The target is nucleoside 2-deoxyribosyltransferase.

Target sequence: MFLKFIKDFGLKKIVKKSLHNYKAATAPGKVVTVGVLLDETYFTQKEALIKELVSNGIQRSNIDTLSFKDAVKKGEVMDCCYYTRADISGAGVFQKDDVTAFMNKPFDLLISYYDVGKAPLELPTIKSQAKFKAGFATVDNRLNNFMIKSQAEKYKEFVAELFKYLKILNKI

Starting nanobody, numbered sequentially along the chain: EVQLVESGGGLVQAGESLRLSCAASGSTSEIFFMGWYRQPPGKQREGVAAIYSNGSLEYAESVKGRFAISKANAKNTVYLQMNSLRPEDTAVYYCKVVPGDKAYWGQGTQVTVSS

Computed backbone of the complex, before any changes:
């Protein structure tokens, strides 16, 4: 408990400092490659969310996911890429190659799929090299280029609203 | 309804500068996007530059470092400063503004850059 508090406080400071000078520069272009950063500590509909993206015209092979989890249960079948708080150093360095590869990939679109701001999710959103970032309006508005007023459990509404505005913005 | 008034186009020589402006009026609460597109002769309309409601900026690679987008916060007006113009920048330039869930387009202004 006490050690977790100190680590979480330090990481929150790192995020606050990172946001101070953060400018999400982006370029016009069609969305082909999509990264999805999920908070699976409470969101349980990952595959349904991916299915909604596919049904809106994104090829499954162009979707990469990265999931934040509290823990991994013995015998749990996992997609490639997940991390826990233990994979982040006290200095905010990600200690898992899958996570750094995700952050360094220049996705056409990053979907930051969390409606509650947490430093372990905010930091990879900031560090991502994605060309366009979308997320929820309930988190810090500096994190994303585009914010949707919705809730994580309403993933169909989120995706519908996202693709409506991607069309309006000429990104699909 | 939103009305857009564009100005600032014209004919210039390569290397010169122009400044486009686009003023939005009417039902303009909570504009989340203001931007510029262009349609070169015989080509599809393409994005040039945009500013999002949180201040984040978007530039096409071909104009980065030469063009600058800005807005007048209280006036719902977006500007495009175009420096070091090249013949390939010749196009009809369109302002796009998105208040709420509808896109509004300006009438277009011709920019012609001669060599």
């Amino acid at each position: 408990m006490f050690l977790k508090f100190i680590k979480d406080f330090g990481l929150k400071k790192i995020v606050k400092k990172s946001l101070h000078n953060y400018k999400a520069a982006t370029a016009p272009g069609k969305v082909v490659t999509v990264g999805v950063l999920l908070d699976e500590t409470y969101f349980t509909q990952k595959e349904a969310l991916i299915k909604e993206l596919v049904s809106n015209g994104i090829q499954r092979s162009n979707i990469d996911t990265l999931s934040f989890k509290d823990a991994v249960k013995k015998g749990e079948v996992m997609d490639c890429c997940y991390y826990t708080r233990a994979d982040i150093s006290g200095a905010g360095v990600f200690q898992k190659d899958d996570v750094t590869a995700f952050m360094n990939k220049p996705f056409d679109l990053l979907i930051s799929y969390y409606d509650v701001g947490k430093a372990p999710l905010e930091l990879p959103t900031i560090k991502s090299q994605a060309k366009f970032k979308a997320g929820f309006a309930t988190v810090d508005n500096r994190l994303n280029n585009f914010m949707i007023k919705s809730q994580a459990e309403k993933y169909k509404e989120f995706v519908a609203e996202l693709f409506k505005y991607l069309k309006i913005l000429n990104k699909i | 309804e939103v009305q857009l008034v564009e100005s600032g186009g014209g004919l210039v020589q390569a290397g010169e500068s122009l400044r486009l402006s686009c003023a939005a009026s009417g039902s303009t609460s909570e504009i989340f996007f203001m931007g510029w597109y262009r349609q070169p002769p015989g080509k599809q309309r393409e994005g040039v530059a945009a500013i999002y409601s949180n201040g984040s900026l978007e530039y096409a690679e071909s104009v980065k470092g030469r063009f600058a987008i800005s807005k007048a916060n209280a006036k719902n007006t977006v500007y495009l400063q175009m420096n070091s113009l090249r013949p390939e920048d010749t196009a009809v330039y369109y302002c796009k503004v998105v208040p709420g869930d509808k896109a509004y387009w300006g009438q277009g202004t011709q920019v012609t850059v001669s060599s």

All structures and outcomes here are computed predictions, and none has been checked by experiment.

## S56->K

Q: What does S56->K in the binder's CDR2 do to the starting design?

A: Computed binding goes down sharply. S56 packs against target A24 and hydrogen-bonds to N145, whereas the lysine variant has no reliable pose. A long, positively charged side chain may be hard to accommodate here.

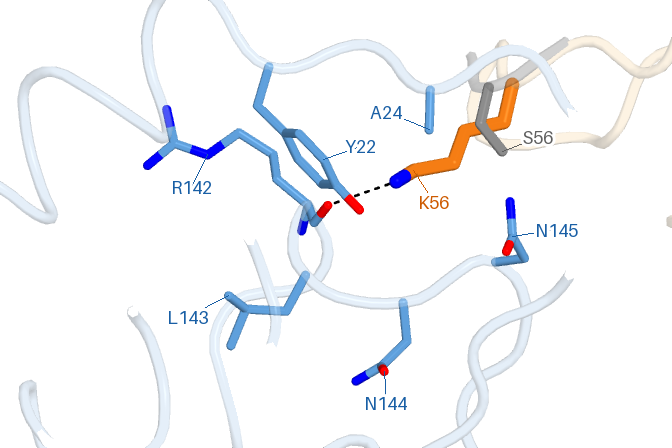
S56->K near target A24, N144 and N145, with the old side chain gray, the new one orange and target residues blue. Dashes in these pictures mark polar contacts in a single prediction; the discussion ignores those that don't recur across predictions.

## S53->L

Q: How does S53->L, also in CDR2, compare with the starting design, still the incumbent?

A: It ranks lower. S53 has no consistent target contact, and leucine only grazes target M147. Meanwhile, binder N54 loses its hydrogen bond to the target's N141 backbone, suggesting that the added bulk disturbs the loop.

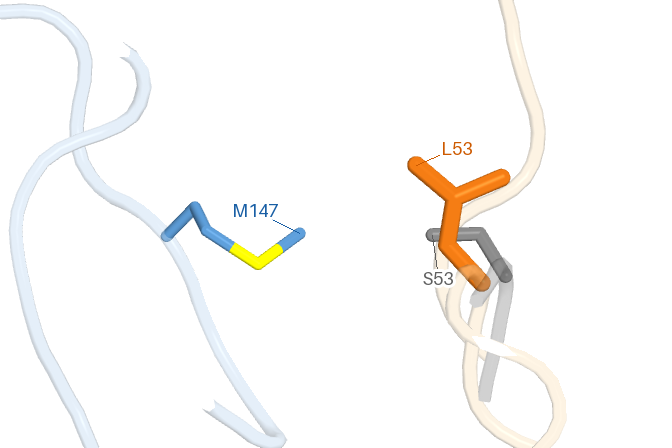
S53->L beside target M147.

## K96->V

Q: What follows from K96->V in CDR3?

A: The variant is expected to be a much weaker binder. K96 donates a hydrogen bond to the backbone of target I168, which valine's short, nonpolar side chain cannot do. That loss may explain why no dependable pose emerges.

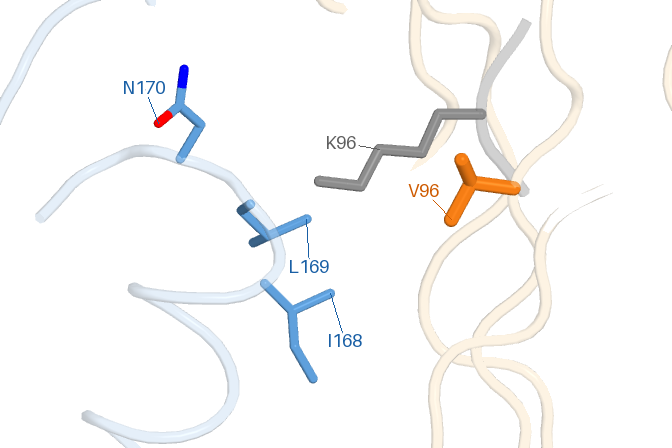
K96->V near target I168, L169 and N170.

## F32->I

Q: How does F32->I in CDR1 fare?

A: Computed binding goes down. F32 rests against target F146, Y165 and L169, while the isoleucine variant cannot be placed with confidence. Isoleucine is also hydrophobic, but probably lacks the ring's reach and flat surface.

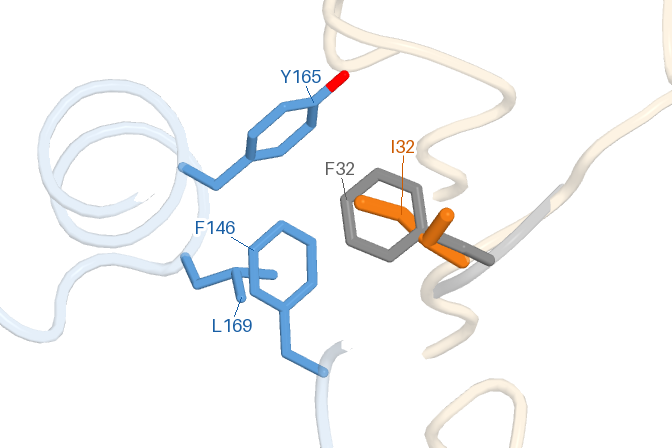
F32->I among target F146, Y165 and L169.

## S53->I

Q: What happens with S53->I in CDR2?

A: This variant ranks far lower, and its pose is uncertain. Serine has no steady contact to lose, so contacts alone do not explain the result. Together with leucine, it suggests that bulky hydrophobic residues fit this loop position poorly.

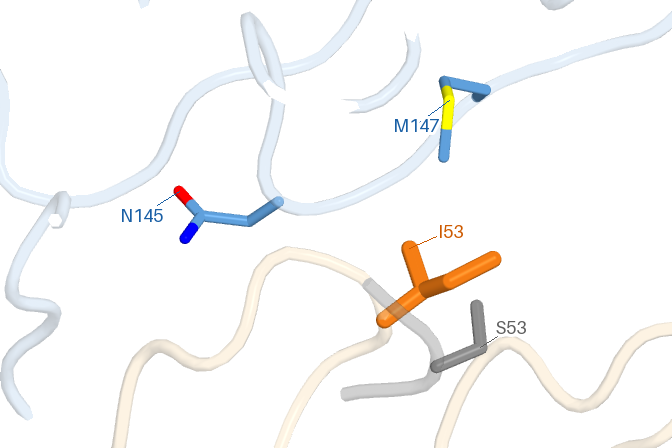
S53->I near target N145 and M147.

## L57->K

Q: Where does the CDR2 substitution L57->K rank?

A: Far below the incumbent. L57 only brushes target A24, A25 and T26, yet the lysine variant has no trustworthy pose. Such light contacts do not account for the drop, though added positive charge may be unwelcome on this lysine-rich target.

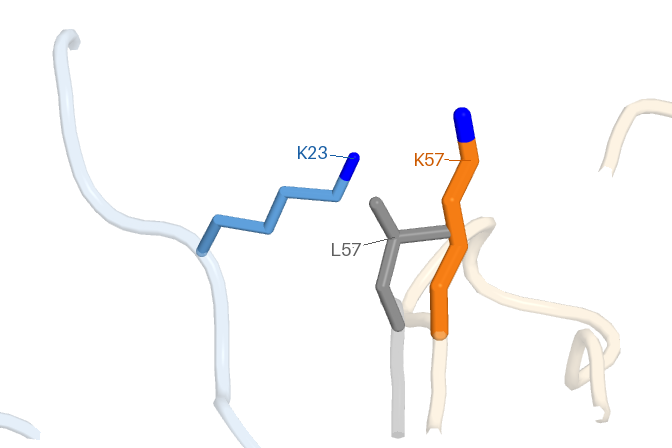
L57->K near target K23.

## Y59->E

Q: What is the effect of Y59->E in CDR2?

A: Computed binding goes up, and the variant becomes the incumbent. Tyrosine and glutamate both make a backbone-to-backbone hydrogen bond with target T26, so the contacts do not explain the gain. Negative charge may suit the basic target, but E59 forms no salt bridge.

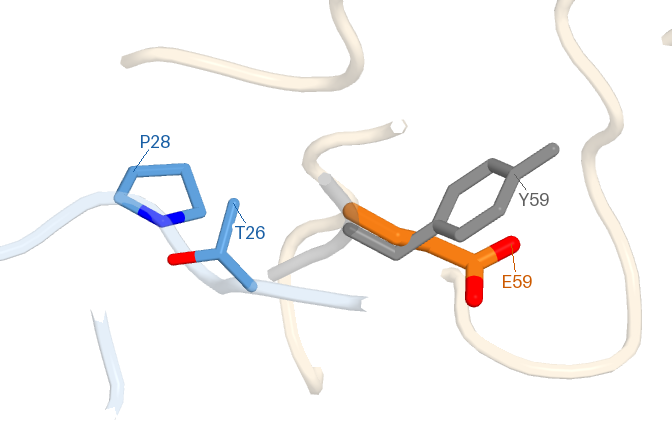
Y59->E beside target T26 and P28.

## E58->L

Q: With E59 in place, how does E58->L in CDR2 perform?

A: A much weaker binder is expected. E58 lies against target T26, A27 and P28 and forms a salt bridge with K171. Leucine cannot pair with that charge, a likely reason the variant finds no convincing pose.

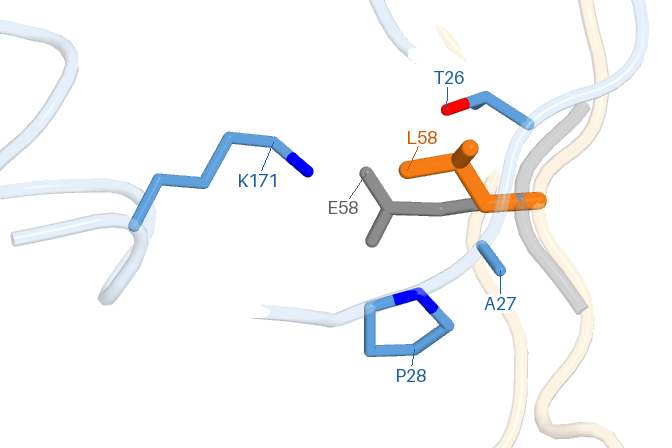
E58->L, laid onto the earlier design's pose, with target T26, A27, P28 and K171.

## S56->P

Q: What does S56->P do in CDR2?

A: Computed binding goes down steeply. The incumbent's S56 hydrogen-bonds to target N145, while proline merely skims A24, N144 and N145. It gives up the hydroxyl for little packing, and its rigid ring may strain the loop.

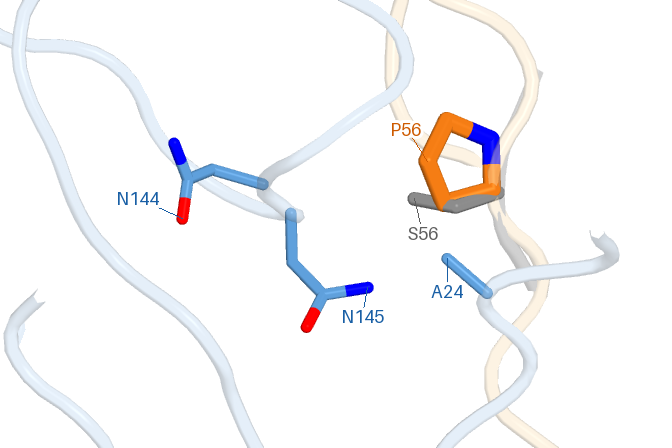
S56->P near target A24, N144 and N145.

## F32->D

Q: How does F32->D in CDR1 compare with the incumbent?

A: It ranks far lower. The ring's contacts with target F146, Y165 and L169 give way to an unresolved pose. A small, charged residue presumably suits this hydrophobic patch even less than isoleucine does.

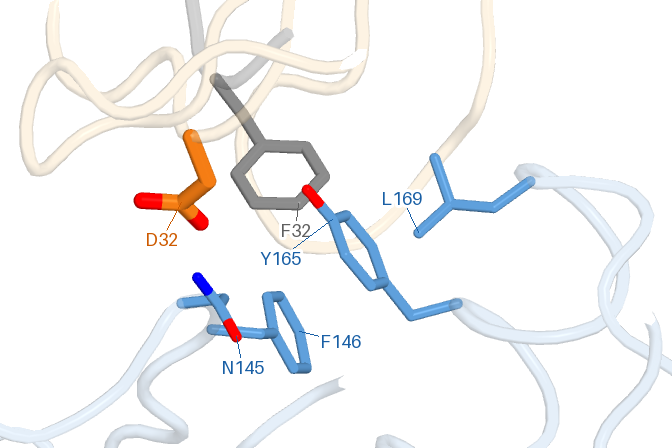
F32->D near target F146, Y165 and L169.

## F33->V

Q: What is predicted for F33->V in CDR1?

A: The variant is expected to be a weaker binder. F33 packs against target L169, but valine makes only glancing contact, probably because it is too short.

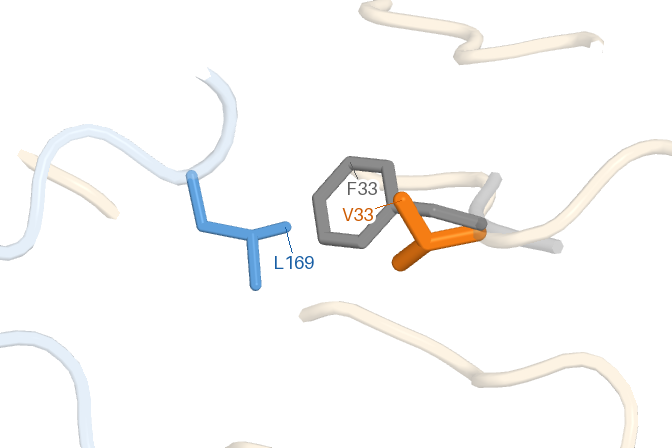
F33->V beside target L169.

## F33->Y

Q: What is predicted for F33->Y at the same position?

A: This variant ranks higher and takes over as the incumbent, retaining E59. Tyrosine preserves the aromatic packing on target L169, and binder S56 regains contact with target A24. The added hydroxyl has no identified partner, so the benefit may come from a subtle shift in fit.

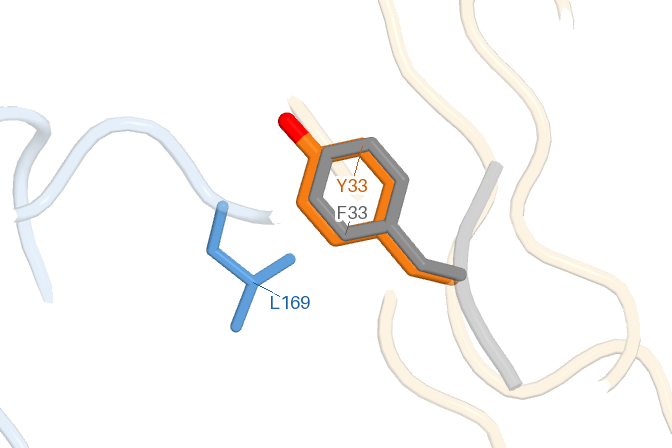
F33->Y beside target L169.

## D101->Q

Q: On the incumbent carrying Y33 and E59, what does D101->Q in CDR3 do?

A: Computed binding goes down. D101 forms a salt bridge with target K164, packs against Y165 and hydrogen-bonds to it through the binder's backbone. Glutamine keeps the packing but trades the other two interactions for hydrogen bonds to target E161 and K164. These apparently do not make up for the lost charge pair and backbone bond.

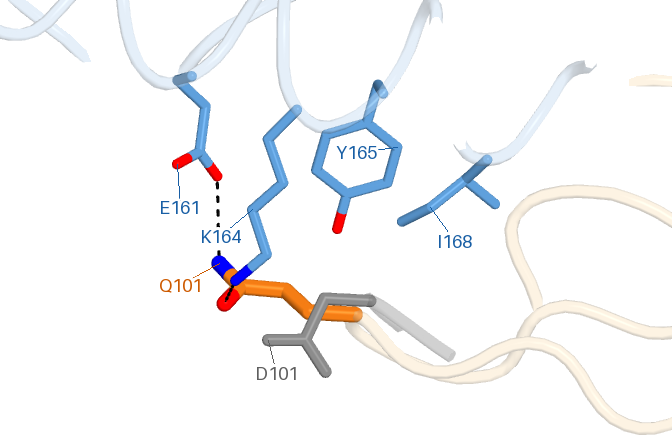
D101->Q near target E161, K164 and Y165.

## E58->F

Q: How does E58->F in CDR2 turn out?

A: It ranks far lower, with no credible pose. A ring could in principle pack on target T26, A27 and P28, but like leucine it cannot replace the salt bridge to K171. Both results point to a need for glutamate's charge.

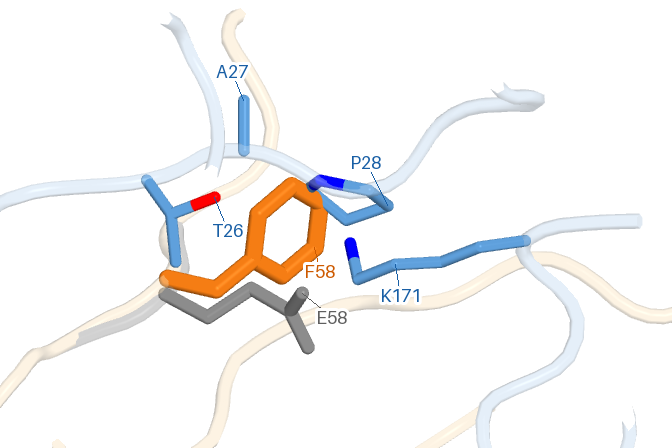
E58->F, laid onto the earlier design's pose, with target T26, A27, P28 and K171.

## S56->L

Q: What comes of S56->L in CDR2?

A: The variant is expected to be a stronger binder and becomes the incumbent. Serine's contact with target A24 and hydrogen bond to N145 are exchanged for leucine packing against Y22, N144 and N145. Binder Y37 gains a hydrogen bond to the target's L169 backbone and packs on N170, while binder Y52 gains contact with N145.

In return, binder L57 loses its backbone-to-backbone bond with target T26, and D101 its backbone bond to target Y165. Given the lysine and proline results, position 56 seems to accept a larger side chain if it is uncharged and leaves the backbone flexible.

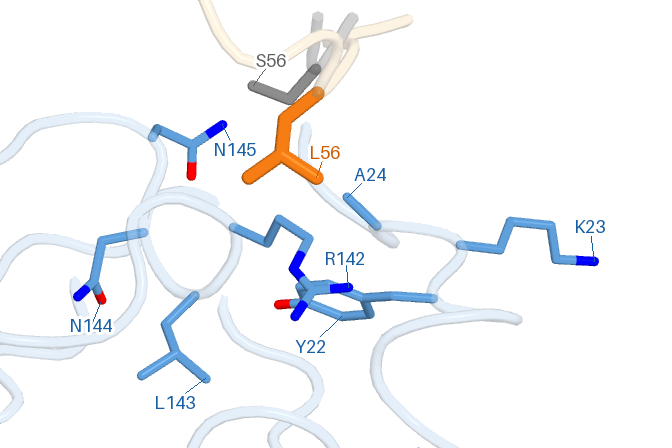
S56->L among target Y22, A24, N144 and N145.

## The resulting design

The best design overall carries F33->Y, S56->L and Y59->E. It ranks far higher than the start, and its interface is predicted with confidence.

Final sequence: EVQLVESGGGLVQAGESLRLSCAASGSTSEIFYMGWYRQPPGKQREGVAAIYSNGLLEEAESVKGRFAISKANAKNTVYLQMNSLRPEDTAVYYCKVVPGDKAYWGQGTQVTVSS

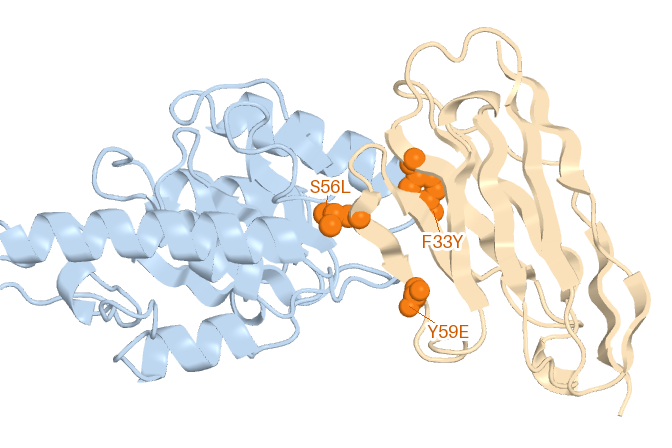
The whole final complex, with the target pale blue, the binder pale orange and side chains that differ from the start as orange spheres.

## What this target wants

The predictions favor aromatic residues in CDR1: binder F32 against target F146, Y165 and L169, and Y33 against L169. They also favor acidic partners for target lysines, with binder E58 meeting K171 and D101 meeting K164. Binder K96 supplies a long hydrogen-bond donor to the target's I168 backbone and N170.

In CDR2, they favor leucine at 56 against target Y22, N144 and N145, glutamate at 59, and a small residue at 53 beside N54, which bonds to the target's N141 and N144 backbone.

They disfavor shrinking the CDR1 rings, removing the charge at 58, 96 or 101, adding hydrophobic bulk at 53, and placing lysine at 56 or 57 or proline at 56.